The target is the chromosomal replication initiator DnaA C-terminal domain-containing protein from Mucilaginibacter.

Target sequence: MTIEETIILVKAVTGVQVDQLKRKEAEYPTFARLIAIVLMDEENYANTAIATALTLTRSHTHRALNRASELLITNKQFKRMYLSCIEAMTRLEESK

Starting minibinder sequence: SGREARRVLIRVVAHDDADSVAEAAQFRRENPGFEQFMRDWARGSGNEEVIRAVDALIERIKAA

Predicted starting complex, target first:
Amino acid sequence: MTIEETIILVKAVTGVQVDQLKRKEAEYPTFARLIAIVLMDEENYANTAIATALTLTRSHTHRALNRASELLITNKQFKRMYLSCIEAMTRLEESK
Amino acid sequence: SGREARRVLIRVVAHDDADSVAEAAQFRRENPGFEQFMRDWARGSGNEEVIRAVDALIERIKAA
């Protein structure tokens, strides 16, 4: 998936608007942004490309991956949101 | 690489199922530092819940 397709998918699954993914927000939009970063990293996009797409610094991308890893253990809502995005990606890939 | 190790960590903590544990076990066999990477990462968090969860997961990975 491309960076743009990832943003669209996260918006479709979470309901978080694209402009909210690109700035610091309350907890729920922040979770959606963290998930988008994880999915882009999974596709091997450079940290600089991820940061540019989401209006972040390169150091923020590294911290976001660490924060997401912790949230997958400690926060049931974050884990559910992440797994919903993964399921949506899987279904999209299977439909093609 | 550190990037690949983080991805394996993310997948195994997120899914926590037999397939993700098997992937992590294979990665550990190919990458001898992976166990220590997980321990160091968990301790660096300073969060006891994270540390306990990762320690338990490491034992499952070593058993697979």

All structures and binding changes described here are computed predictions, not laboratory observations.

How does R11→K + E49→F alter the interaction, given that binder R11 in helix 1 forms a salt bridge with target E42, and binder E49 in helix 4 rests against target T74?

The predicted interaction is greatly diminished, and the starting design stays. The candidate cannot be placed reliably on the target, so there are no new contacts to interpret, and neither mutation can be blamed alone.

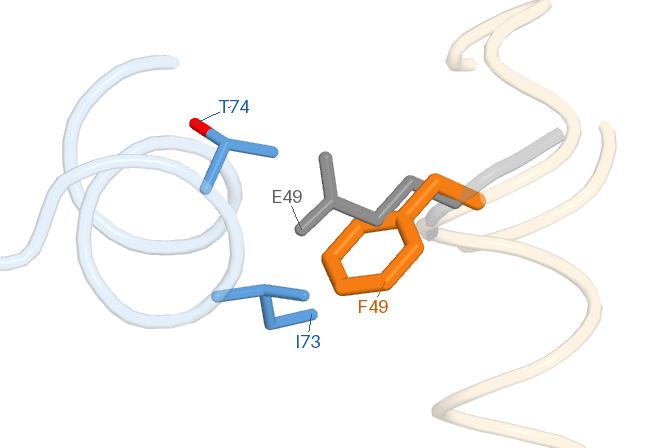
Binder E49→F near target I73 and T74, with the old side chain gray, the new one orange and target residues blue. In every panel, a dashed line is a polar contact in that particular model; only those that persist from model to model count as bonds in the text.

Binder R6 in helix 1 hydrogen-bonds to target H62 and N66 and touches L65, while binder E49 meets target T74. After R6→I + E49→Y, does the binder hold on more or less avidly?

Less avidly, the prediction suggests, so both are dropped. Binder I6 still touches target L65, binder Y49 lies against target I73, and binder R3 and R7 gain packing against target D41. Losing arginine's hydrogen bonds may outweigh these contacts, though the tyrosine could also contribute.

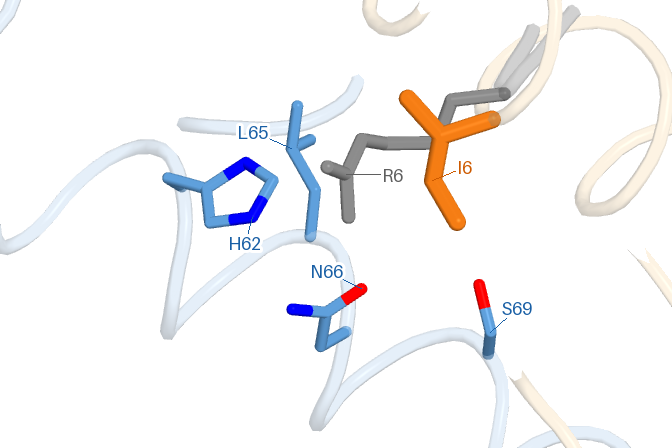
Binder R6→I with target H62, L65, N66 and S69.

Is the interaction likely to be reinforced by R11→H, which replaces the binder's salt-bridge partner for target E42?

No, it is predicted to be severely undermined, and R11 stays. Binder H11 finds no lasting contact. Binder R6 also loses its hydrogen bond to target N66, and binder R7 its salt bridge to target D41. The shorter, mostly neutral histidine may unsettle the wider polar network along helix 1.

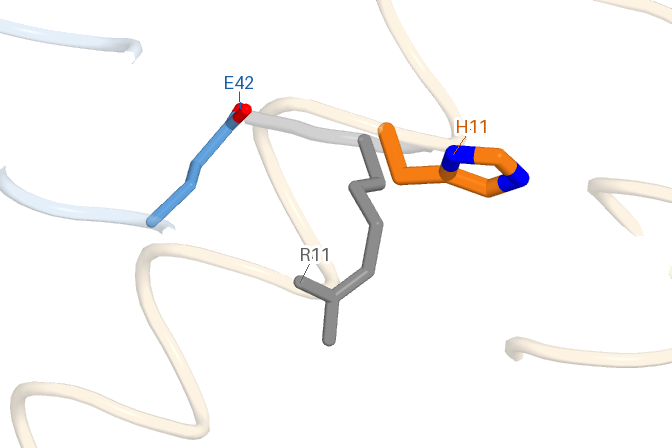
Binder R11→H with target E42.

Binder S1 sits in a loop with no stable target contact, while V13 in helix 1 nestles against target L72 and I73. What does S1→N + V13→I do to the interaction?

It sharply diminishes the computed interaction, and neither mutation is kept. Binder N1 remains free and I13 touches the same target residues, so the contacts do not explain the loss.

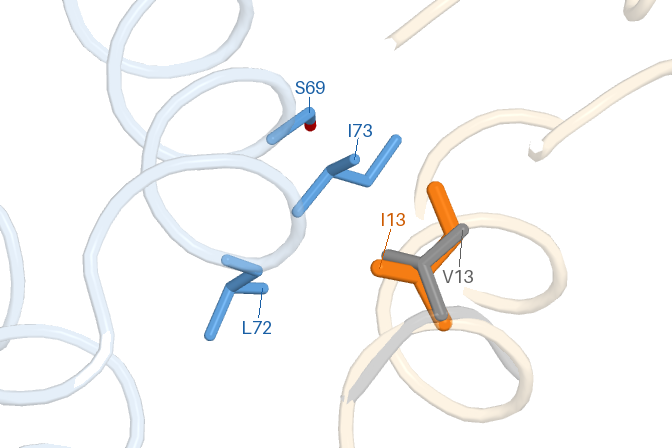
Binder V13→I with target S69, L72 and I73.

In binder helix 4, E49 leans on target T74 and A53 grazes target I73. Is binding more or less avid after E49→N + A53→S?

Much less avid, by prediction, so the starting design remains the best design so far. No dependable bound arrangement emerges. The pair removes a charge and adds a hydroxyl beside a hydrophobic target residue, but this candidate cannot separate those effects.

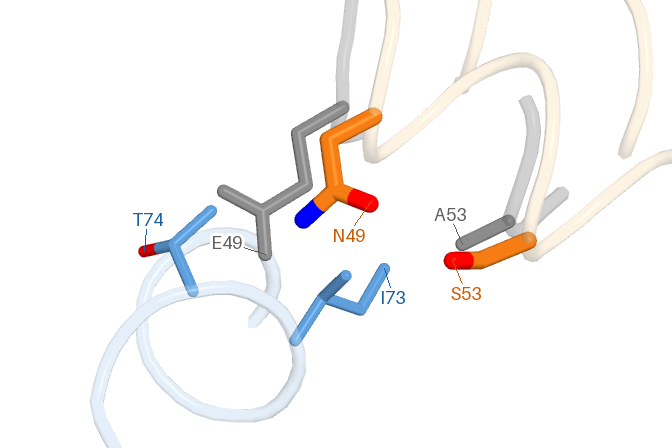
Binder E49→N + A53→S with target I73 and T74.

Binder R7 in helix 1 forms a salt bridge with target D41 and hydrogen-bonds to that residue's backbone and to target N44. Is R7→Q likely to reinforce the interaction?

Yes, it is predicted to, and this candidate becomes the best design so far. Binder Q7 gives up the salt bridge but keeps the hydrogen bonds. A neutral amide apparently satisfies these partners well, perhaps because it is easier to immobilize and strip of water than arginine.

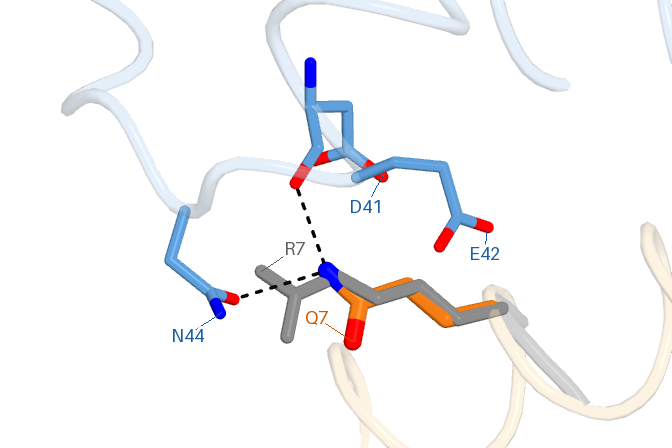
Binder R7→Q with target D41, E42 and N44.

How is the interaction altered by H15→F, at a binder helix 1 position that touches target L83?

The modelled interaction is essentially unaltered, and H15 stays. Binder F15 reaches target I86 as well as L83, and binder R6 gains a hydrogen bond to the backbone of target H62. Phenylalanine suits such hydrophobic neighbors, yet the extra contact brings no clear benefit.

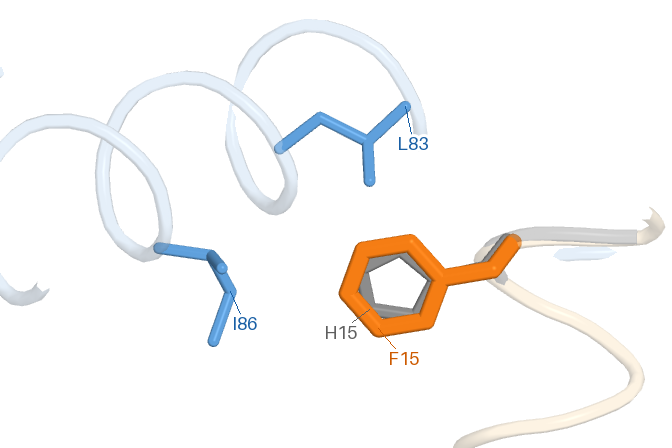
Binder H15→F with target L83 and I86.

Binder Q7 hydrogen-bonds to target N44 and the D41 backbone, and binder A14 in helix 1 fits against target L72 and Y82. After Q7→M + A14→G, does the binder bind more or less avidly?

Far less avidly, according to the computation, and the pair is discarded. No convincing placement is found. Methionine lacks the amide's hydrogen-bonding groups, while glycine removes a packing methyl and tends to loosen helices, so either could be responsible.

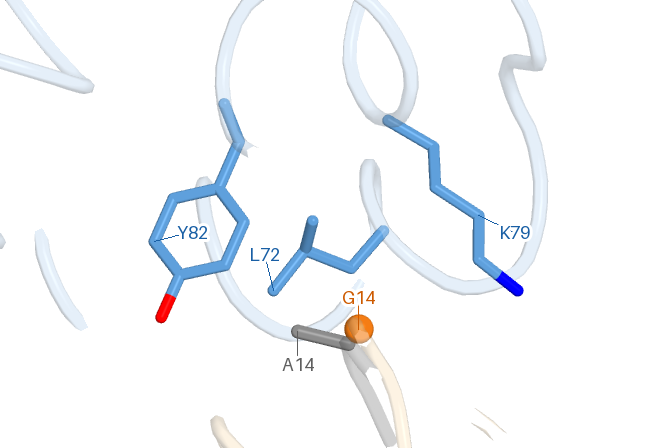
Binder A14→G with target L72, K79 and Y82.

Would Q7→K reinforce the interaction, with an amine replacing the binder amide that bonds to target N44 and the D41 backbone?

No, it is expected to undermine it, and Q7 stays. Binder K7 keeps the bond to target N44 and touches E42, but loses the D41 backbone bond. Binder R6 trades its bond to target N66 for a salt bridge with D41. Since glutamine outperforms both lysine and arginine, hydrogen-bond geometry probably matters more here than positive charge.

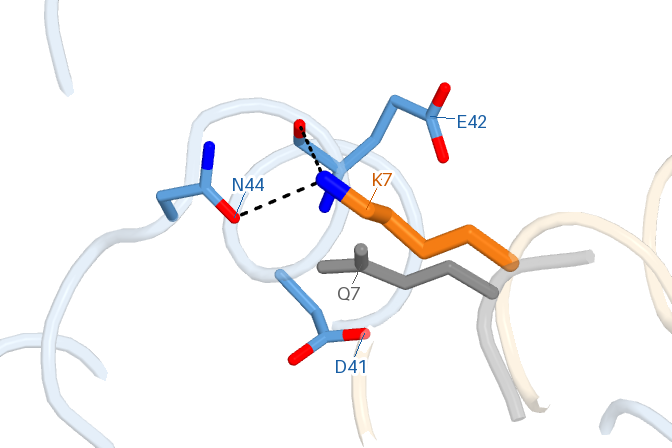
Binder Q7→K with target D41, E42 and N44.

How does Q7→N + A14→D alter the interaction, when binder Q7 bonds to target D41 and N44, and binder A14 sits against target L72 and Y82?

The predicted interaction is heavily diminished, so neither is adopted. The candidate has no trustworthy bound position. Asparagine may be too short for glutamine's partners, and aspartate would push a charge against a hydrophobic patch, but neither effect is isolated.

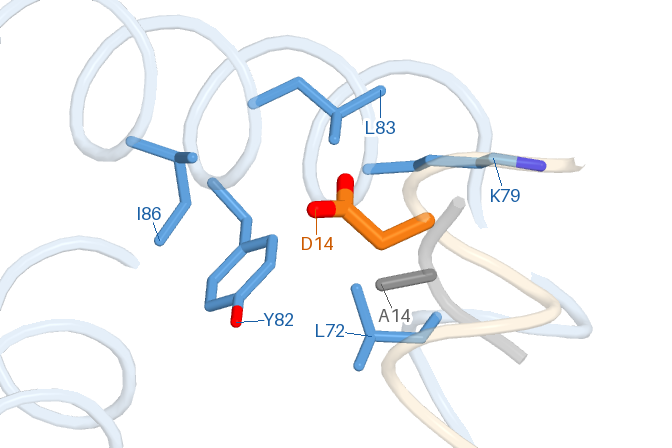
Binder A14→D, laid onto the earlier design's pose, with target L72, K79, Y82, L83 and I86.

Binder E48 in helix 4 has no persistent contact with the target. After E48→P, is binding more or less avid?

Apparently neither: predicted binding looks unchanged, and E48 stays. Proline also remains clear of the target. The salt bridge between binder R11 and target E42 disappears without evident cost, suggesting that this bridge alone does not account for the result of R11→H.

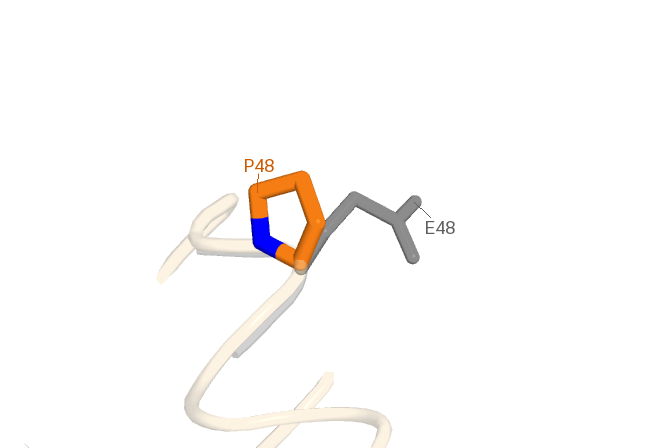
Binder E48→P, with no target residue near enough to draw.

Binder V13 touches target L72 and I73, while binder W41 in helix 3 hydrogen-bonds to target N66 and lies across S69, E70 and I73. Is V13→L + W41→F likely to reinforce the interaction?

Yes, the modelled interaction is reinforced, and both join Q7 in the best design so far. Binder L13 adds target S69 to its contacts. Binder F41 keeps tryptophan's neighbors, now pressing against target N66 without a hydrogen bond. Elsewhere, binder Q7 gains a hydrogen bond to the side chain of target D41, binder I10 reaches target L72, and binder A53 settles against target I73. A longer aliphatic side chain and a smaller ring may together seat the binder more closely, although neither earns the credit alone.

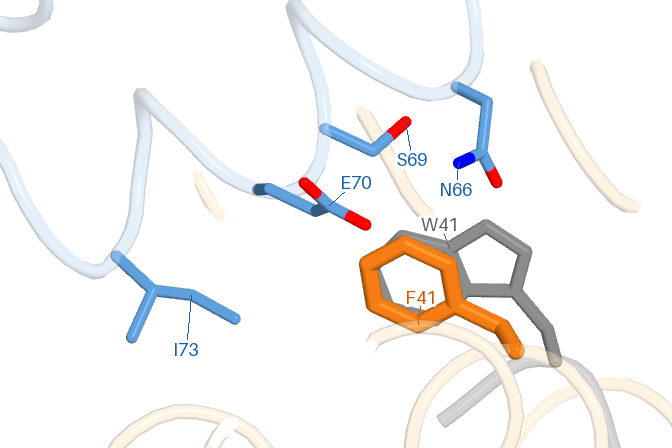
Binder W41→F with target N66, S69, E70 and I73.

Binder H15 now only brushes target L83 and I86, and binder A53 rests on target I73. How does H15→F + A53→S change the interaction?

It leaves the computed interaction about the same, and the pair is not kept. Binder F15 makes fuller contact with target L83 and I86, while binder S53 hardly meets target I73. The effects could cancel, or both could be small.

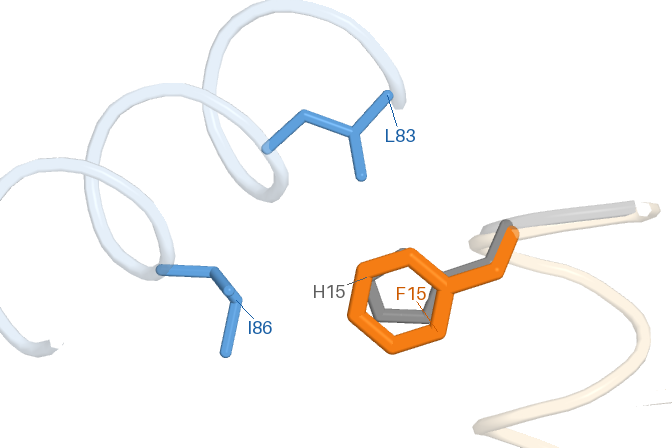
Binder H15→F with target L83 and I86.

Does the binder bind more or less avidly after E49→D, which shortens the side chain lying against target T74?

Neither, as far as the prediction shows, so E49 stays. Binder D49 only skims target I73, and binder A53 loses its packing there. These helix 4 contacts seem dispensable, at least with the negative charge retained.

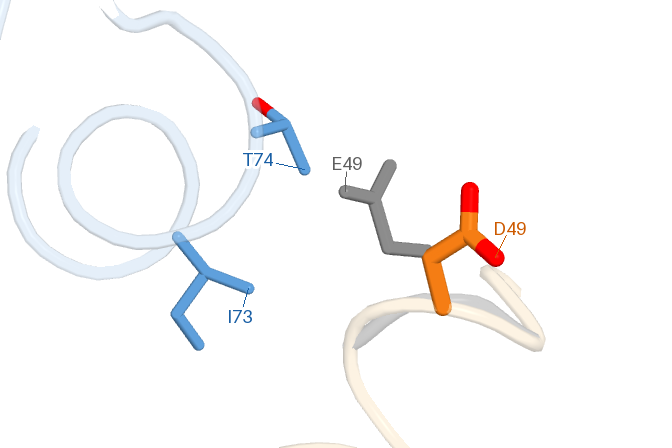
Binder E49→D with target I73 and T74.

Binder A18 in helix 2 makes no sustained target contact, whereas A53 touches target I73. Is A18→E + A53→S likely to reinforce the interaction?

No, it is predicted to be left as is, and neither is carried forward. Binder E18 finds no target partner and S53 keeps the contact with target I73, so serine appears small enough to fit.

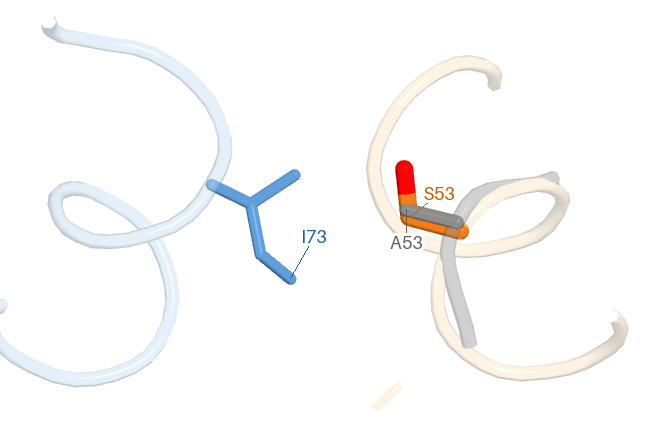
Binder A53→S with target I73.

What does H15→F + A18→E do to the interaction, with binder H15 lightly touching target L83 and I86, and binder A18 outside the interface?

The expected interaction is unaltered, and the best design so far stands. Binder F15 again lies against target L83 and I86, while binder E18 stays unengaged. With binder A53 intact here, it seems unlikely that serine was masking a benefit from phenylalanine earlier.

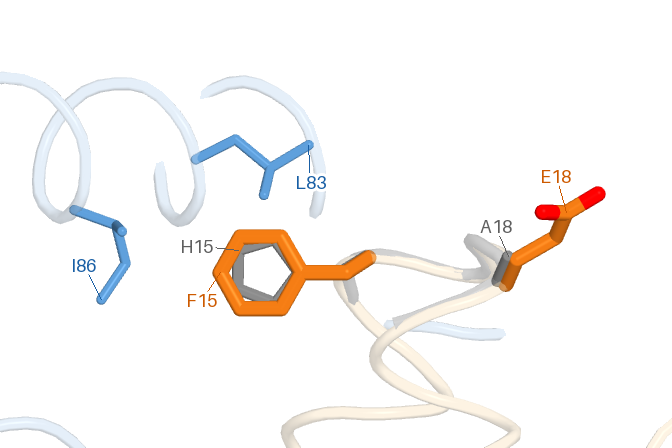
Binder H15→F + A18→E with target L83 and I86.

Binder H15 grazes target L83 and I86, and binder M38 in helix 3 has no regular target contact. After H15→F + M38→L, is binding more or less avid?

Modelled binding looks unchanged, and both are set aside. Binder F15 covers the same patch and L38 stays off the target. New hydrogen bonds link binder R6 to target H62 and the binder L13 backbone to target K79, but they apparently add little.

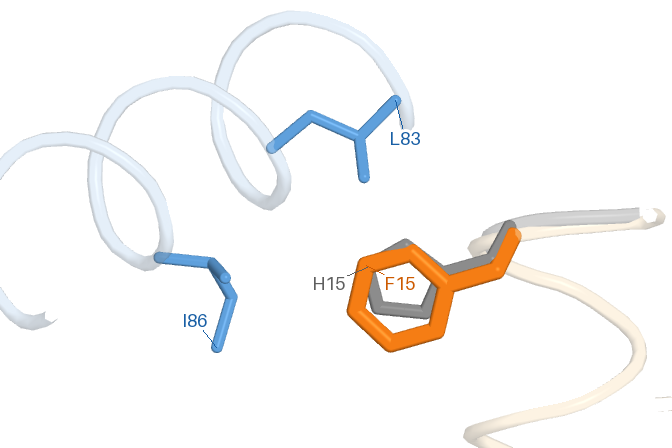
Binder H15→F with target L83 and I86.

Is the interaction likely to be reinforced by V21→I + A53→S, where binder V21 in helix 2 lacks a stable target contact and A53 meets target I73?

No, the prediction leaves it much as it is, and neither is retained. Binder I21 does not engage the target, and S53 only brushes target I73, again suggesting that close packing from position 53 is optional.

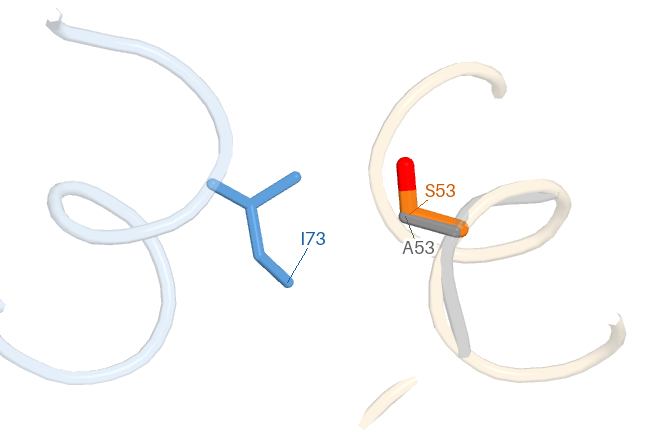
Binder A53→S with target I73.

Binder R6 now hydrogen-bonds to target N66 and S69 and lies along N66, while binder D16 in a loop just reaches target K79. How does R6→N + D16→L alter the interaction?

The predicted interaction is greatly diminished, and the pair is rejected. No reliable complex emerges. Asparagine may lack arginine's reach, and leucine removes a negative charge near a target lysine, but the cause remains unresolved.

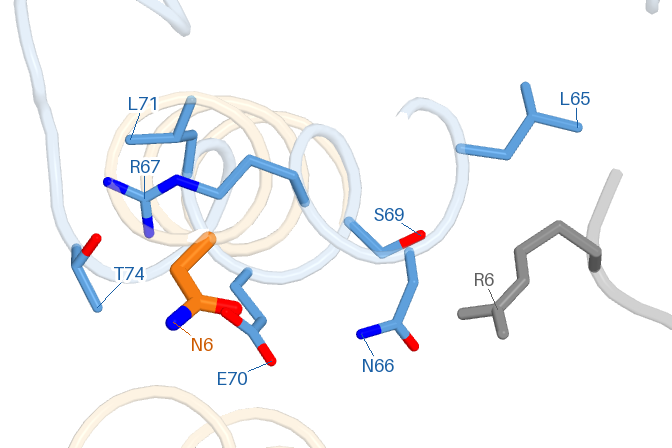
Binder R6→N, laid onto the earlier design's pose, with target residues including L65, N66, S69 and E70.

The best design overall carries R7→Q + V13→L + W41→F. It is predicted to bind far better than the starting design, through a confidently modelled interface.

Final sequence: SGREARQVLIRVLAHDDADSVAEAAQFRRENPGFEQFMRDFARGSGNEEVIRAVDALIERIKAA

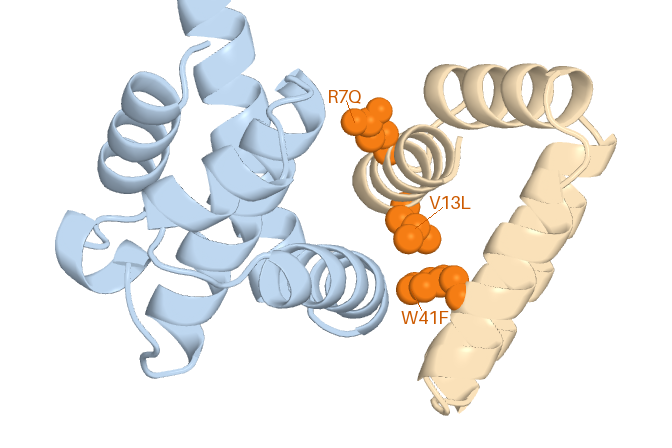
The whole final complex, with the target pale blue, the binder pale orange and the side chains of binder Q7, L13 and F41 as orange spheres.

The predictions favor a binder whose helix 1 combines polar and hydrophobic contacts. Binder R3 pairs with target D41 and bonds to the Y45 backbone, binder R11 pairs with target E42, and binder R6 bonds to target N66 and S69. Long arginines are favored at binder position 11 and, on evidence from paired mutations only, position 6. Position 7 does better with glutamine than with arginine or lysine, despite the acidic target residues nearby.

Around target V38, L72, I73 and Y82, the favored design offers nonpolar side chains: binder I10, a small A14, and the L13 and F41 combination, supported by V50 and A53. Phenylalanine at binder position 15 adds contact without predicted gain, and the mutations tried at binder positions 18, 21, 38 and 48 bring none either.

The clearest mutation to avoid is R11→H. The predictions also discourage lysine at binder position 11, isoleucine at 13, glycine or aspartate at 14, and loss of the negative charge at 16 or 49, though each of these appears only alongside another mutation.